The surface this binder covers lies on the OCT domain of the GTPase Obg from Phytoplasma australiense. A helix, neighbouring strands and adjoining loops form a patch of aromatic and aliphatic side chains, interspersed with polar and charged ones.

The target's sequence: DLNSETQTFTINKNKEGVFVVSGRQVEIFSHRTDFNNEAAVKRFNYLLKKIGIEEALKQKGAKLGDQVKICNYLFDFVI

The starting design, a 68-residue minibinder: MSRREYLRELREPLVRQLERWLRVLRRAREEGGDGEEDEAEEKAAKFNITIYIWKIREVEEELERERQ

Computed backbone of the complex, before any changes:
């Protein structure tokens, strides 16, 4: 499942090499996610896959351990 | 490279990154304040730890299936 039905995010690589992901949906979910709750973390990760962020990052050259920023959160790209 | 060999080679960097984020989390808890930046760092560390653990488990389960 790609984002072919709707465009809900953008990805830009900043000067530090960090992939900055923007989009209302992903920002709302990141703020709603209780990162102390494993199931909530897994649901957030599934959302990223479902809306195509993971694949888009791969296409832009992201590799294991590269940094991905969503709002003020700094995550690792894992895959 | 075979699928099994690929999975074995992938596991080590996953474990290394997990260990890195565990150190980040420990440091944030011992030295961090209650500020917004400290809270975000702790949340990011918890997310990354969860995802790395999940991926390592997935790799180990697939390696078990590949033994047959």
């Amino acid at each position: 499942d790609l984002n072919s039905e709707t465009q809900t995010f953008t990805i830009n690589k900043n000067k530090e090499g960090v992939f900055v992901v923007s989009g209302r949906q992903v920002e709302i979910f990141s703020h709603r996610t209780d990162f102390n709750n494993e199931a909530a973390v897994k649901r957030f990760n599934y959302l990223l896959k479902k809306i195509g962020i993971e694949e888009a990052l791969k296409q832009k050259g992201a590799k294991l351990g590269d940094q991905v920023k969503i709002c003020n959160y700094l995550f690792d790209f894992v895959i | 490279m075979s699928r099994r060999e690929y999975l074995r080679e992938l596991r080590e960097p996953l474990v290394r990154q997990l260990e890195r984020w565990l150190r980040v989390l420990r440091r944030a808890r011992e030295e961090g304040g209650d500020g917004e930046e400290d809270e975000a760092e702790e949340k990011a560390a918890k997310f990354n730890i969860t995802i790395y653990i999940w991926k390592i488990r997935e790799v180990e389960e697939e390696l078990e299936r590949e033994r047959q």

The binder's second helix makes most of the contacts, lying across target residues F35, V41, F44, F75 and V78. Its first helix reaches target L64, and both helices meet target D76. Every structure and every effect on binding described here comes from computation, with nothing measured. Each mutant is made from, and compared with, the incumbent, the best design so far.

Q: What happens when the binder's second helix takes the mutation T50→I?

A: Predicted binding is essentially unchanged, so the starting design stays. Threonine touches target V41, and isoleucine keeps that contact while also reaching E38. An extra contact need not make a better design.

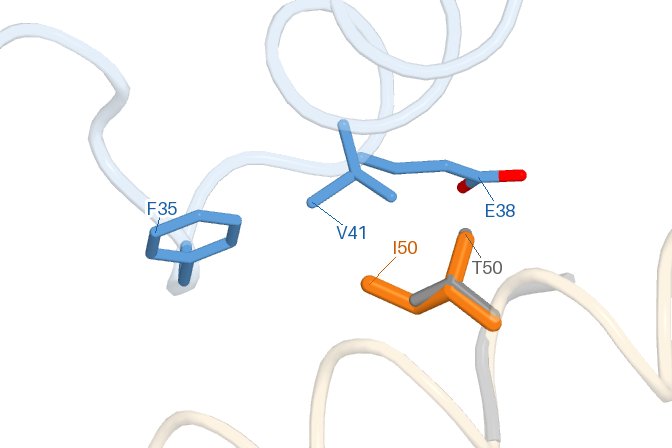
T50→I, with the old side chain in gray, the new one in orange, and target F35, E38 and V41 in blue. Throughout, dashed lines are the polar contacts of just the one model drawn; a bond that most other predictions lack is treated as absent in the text.

Q: What about L14→S in the first helix, together with F47→G and W54→L in the second?

A: The result is a predicted loss. In the incumbent, binder L14 rests against target L64, W54 against target K42, and F47 among target F35, V41, F44 and F75. All three side chains shrink, and the mutant cannot be placed reliably on the target. Lost hydrophobic surface is a plausible cause, though no single mutation can be blamed.

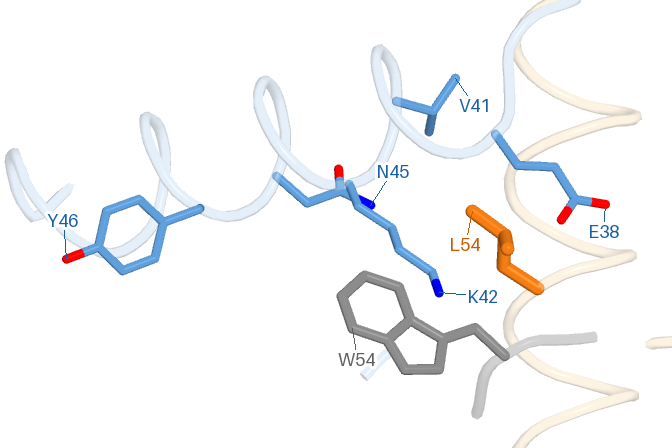
W54→L beside target E38, V41, K42, N45 and Y46.

Q: How does N48→Y, midway along the second helix, fare?

A: It brings a large predicted loss. The asparagine lies against target F75 and D76 and hydrogen-bonds to the backbone of D76. With tyrosine, no dependable bound arrangement emerges. A short amide suits an exposed strand backbone, and the bulky ring probably can neither fit there nor replace that bond.

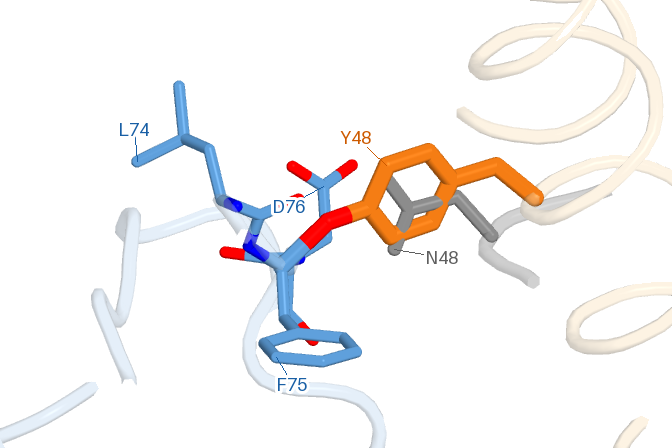
N48→Y with target L74, F75 and D76.

Q: Suppose the only mutation is F47→A?

A: A predicted loss follows, and the binder's position becomes uncertain. Phenylalanine sits in the hydrophobic cluster of target F35, V41, F44 and F75, linking helix, loop and strand. Alanine's methyl group presumably leaves much of that space empty.

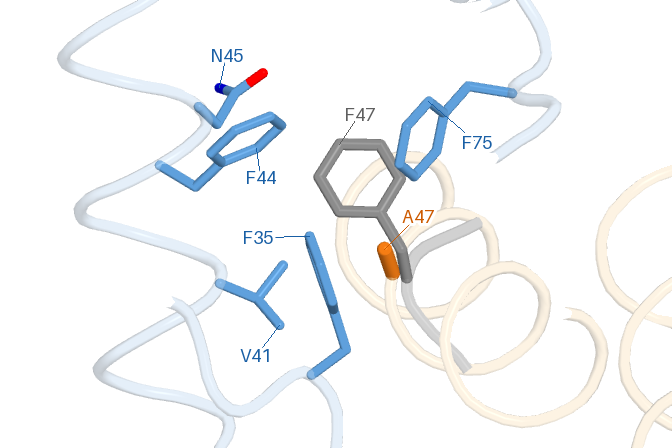
F47→A among target F35, V41, F44, N45 and F75.

Q: What does Y52→I do, further along the same helix?

A: This mutant shows a predicted loss. Tyrosine contacts target D76 and V78 and hydrogen-bonds to D76. Isoleucine is shorter and has no hydroxyl to offer the carboxylate, which may explain the result, although the modelled complex is too uncertain to show its contacts.

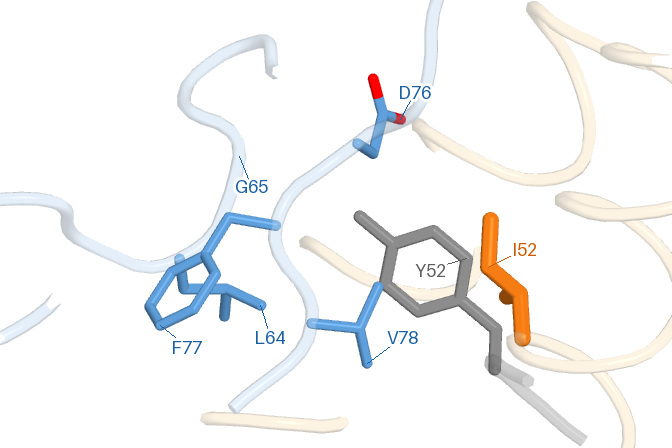
Y52→I near target D76, F77 and V78.

Q: And if position 47 takes leucine, F47→L?

A: The prediction is again a loss, with no trustworthy placement of the binder. Leucine is hydrophobic, but smaller than phenylalanine and not flat. The hollow lined by target F35, F44 and F75 seems to prefer an aromatic ring.

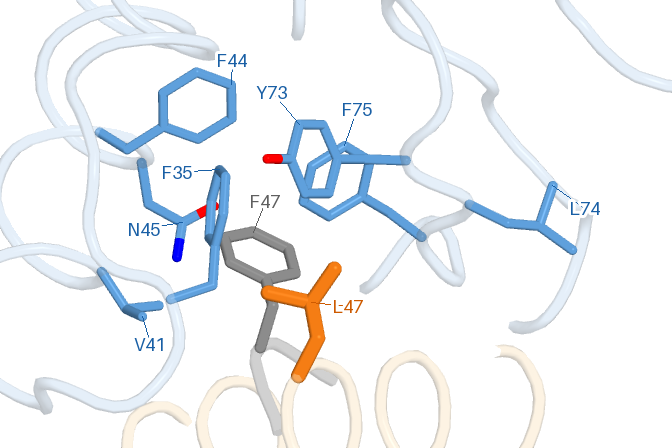
F47→L surrounded by target F35, V41, F44 and F75.

Q: What comes of Q17→N, which shortens a first-helix side chain by one methylene?

A: A large predicted gain, and this mutant becomes the incumbent. Glutamine only grazes target D76, while asparagine lightly brushes L64, G65 and D76. Elsewhere, binder N48 acquires a hydrogen bond to the backbone of target L74 and gives up its packing against D76. Perhaps the shorter side chain lets the binder settle better along the strand, but its own faint contacts do not explain so large an effect.

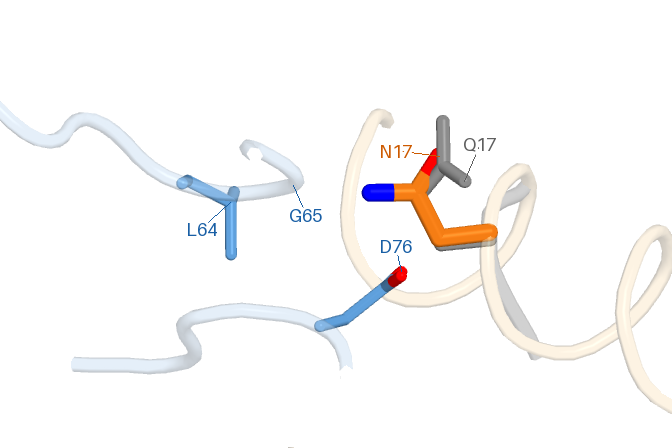
Q17→N with target L64, G65 and D76.

Q: With N17 in place, what do D38→A, W54→E and K55→V do together in the second helix?

A: They come out about even in predicted binding and are not kept. Binder position 38 has no stable target contact either way. E54 replaces tryptophan's packing against target K42 with a salt bridge, while V55 keeps lysine's contact with target V78 but loses I79. Binder R57 also ends up near the like charge of target K42. These effects may cancel, or each may be small.

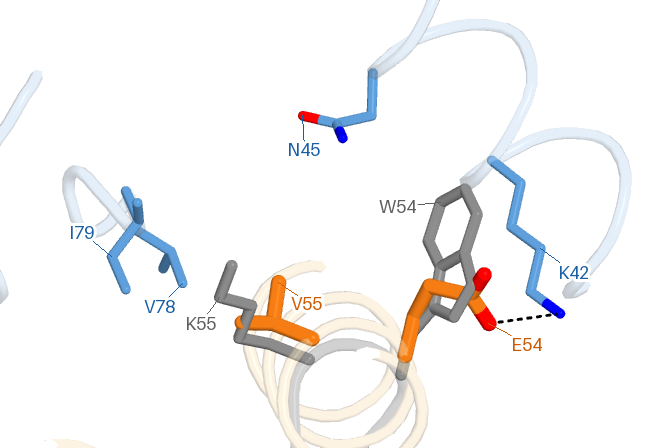
W54→E and K55→V with target K42, N45, V78 and I79.

Q: How does the design respond to F47→D?

A: With a large predicted loss, and no credible bound structure. Aspartate removes the ring from among target F35, V41, F44 and F75 and offers a charge in its place. Stripping water from a carboxylate to bury it in such nonpolar surroundings is likely to be costly.

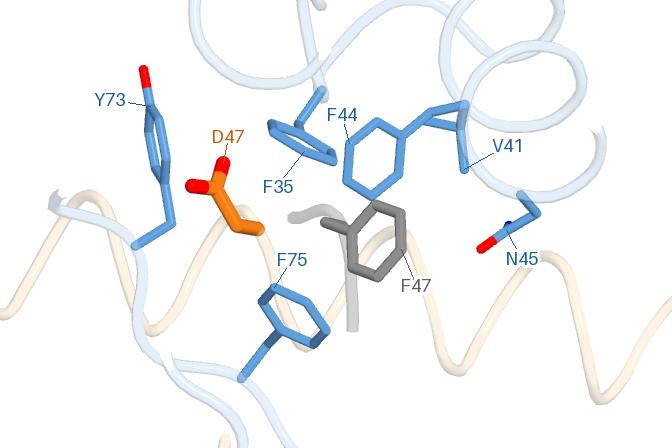
F47→D amid target F35, V41, F44 and F75.

Q: What if one positive residue replaces another in the second helix, K43→R?

A: That gives a predicted loss. Lysine and arginine both lie against target F35 and Y73. Arginine ends in a broader, flatter group, but the unchanged contacts leave the result unexplained.

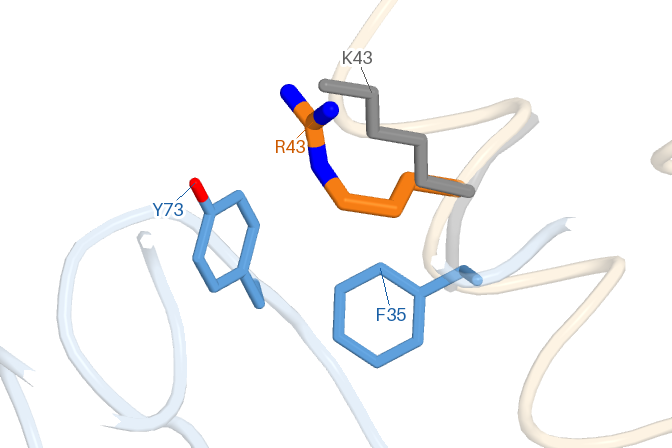
K43→R beside target F35 and Y73.

Q: Where does Y52→L leave the design?

A: At a large predicted loss, with its placement on the target unresolved. Like isoleucine, leucine cannot reproduce tyrosine's hydrogen bond to target D76, and it may fit less well against V78. The two mutants suggest that the ring, the hydroxyl or both matter here.

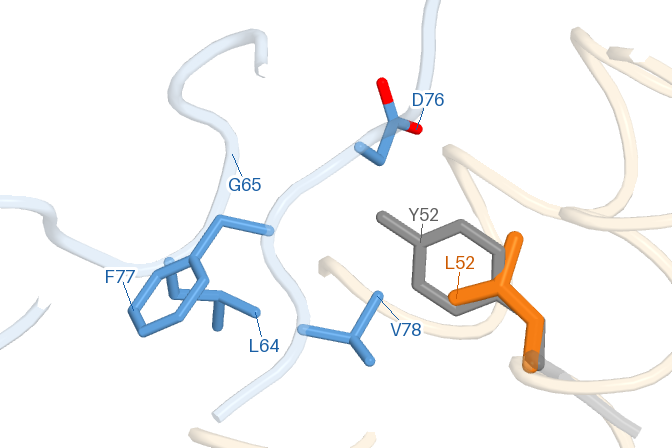
Y52→L near target L64, D76 and V78.

Q: What is the effect of exchanging aromatic residues with W54→Y?

A: A loss is predicted. Tryptophan rests against K42 on the target's helix; tyrosine keeps that contact and adds hydrogen bonds to target E38 and K42. The contacts alone do not account for the loss. Exposed hydrogen bonds compete with water, so they may not repay the surrender of the larger ring.

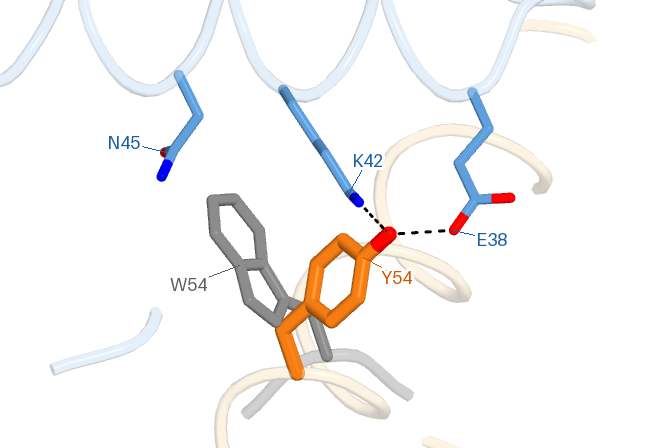
W54→Y with target E38, K42 and N45.

Q: And another aromatic exchange, F47→Y?

A: This yields a predicted gain, so Y47 joins N17 in the incumbent. The ring keeps its contacts with target F35, V41, F44 and F75, and the tyrosine adds a hydrogen bond to target N45. Packing also appears between binder N48 and target D76, binder T50 and target E38, and binder W54 and target N45. The likely advantage is a polar partner reached with the aromatic fit preserved.

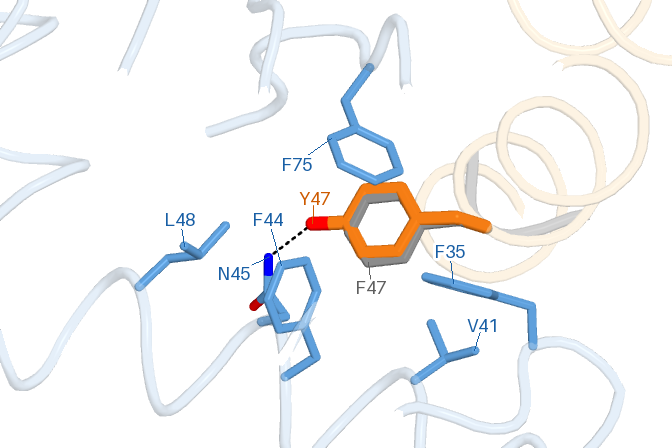
F47→Y among target F35, V41, F44, N45, L48 and F75.

Q: What follows from combining A40→E, A44→V and K55→M along the second helix?

A: The predicted loss is large, and the mutant has no well-defined position on the target. In the incumbent, A40 sits against target N72 and Y73, and A44 against target F75. Binder K55 touches target V78 and I79 and hydrogen-bonds to the I79 backbone. Larger residues may crowd the two alanine sites, and methionine lacks lysine's amino group, but these effects cannot be separated.

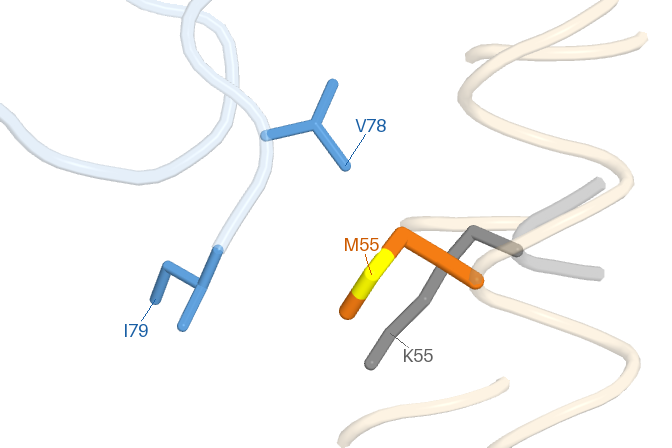
K55→M next to target V78 and I79.

Q: How about W21→A in the first helix, with K43→G and T50→I in the second?

A: Together they produce a predicted gain, and all three are carried forward. A21 gives up tryptophan's packing and hydrogen bond with target D76. G43 only skims target F35, where lysine lay against F35 and Y73, and I50 touches target E38 and V41 as threonine does in the incumbent. Meanwhile binder A44 gains contact with target Y73 and L74, and binder N48 adds a hydrogen bond to target D76. Removing bulk may let the binder sit closer to the strand. No one mutation earns the credit, and T50→I alone is neutral in the starting design.

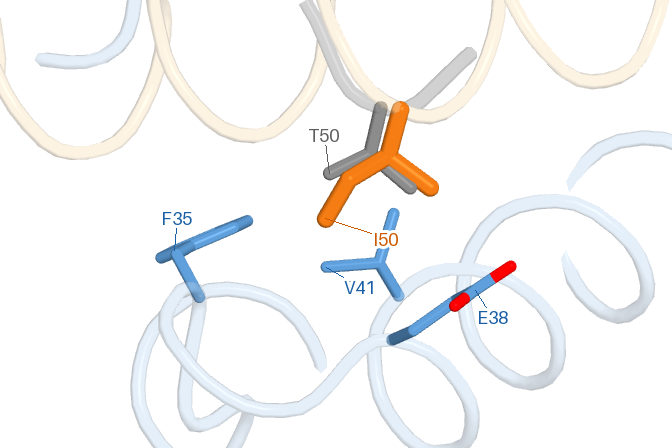
T50→I with target F35, E38 and V41.

Q: What does S2→T do, in the loop at the binder's N-terminus?

A: There is no appreciable predicted change, and the incumbent stands. Neither serine nor threonine makes lasting contact with the target, so the added methyl group probably has little to act on.

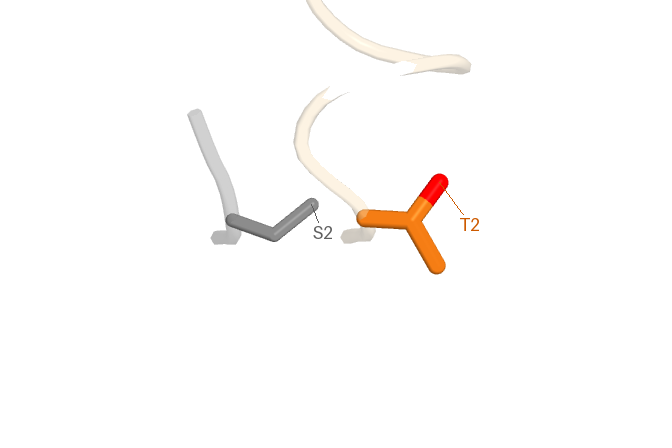
S2→T, with no target residue close enough to be drawn.

The best design overall carries Q17→N, W21→A, K43→G, F47→Y and T50→I. It shows a large predicted gain over the start, and its interface is modelled with confidence.

Its sequence: MSRREYLRELREPLVRNLERALRVLRRAREEGGDGEEDEAEEGAAKYNIIIYIWKIREVEEELERERQ

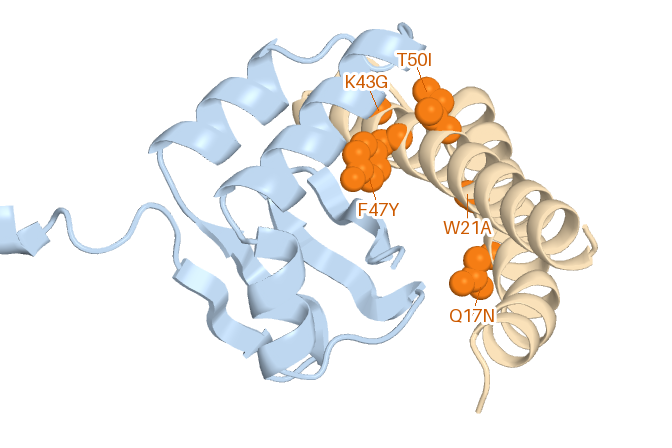
The whole final complex, with the target in pale blue, the binder in pale orange, and side chains that differ from the start as orange spheres.

What, then, does this target want from a binder? The predictions favor an aromatic ring at binder position 47, in the cluster of target F35, V41, F44 and F75, and preferably tyrosine, which also reaches target N45. They favor asparagine at 48 and tyrosine at 52, both hydrogen-bonded to target D76, and asparagine over glutamine at 17. Tryptophan is preferred to tyrosine at 54. Small residues at 21 and 43 are favored in combination with I50.

Around this core, the modelled interface includes a salt bridge from binder R20 to target D76, a hydrogen bond from binder K46 to target N36, and nonpolar contacts from binder P13, L14 and I51, none of them tested individually. The predictions argue against small, aliphatic or acidic residues at 47, a bulky ring at 48, aliphatic replacements at 52 and arginine at 43. Less certainly, since they are changed only alongside other positions, they favor keeping the binder's alanines at 40 and 44 and its lysine at 55.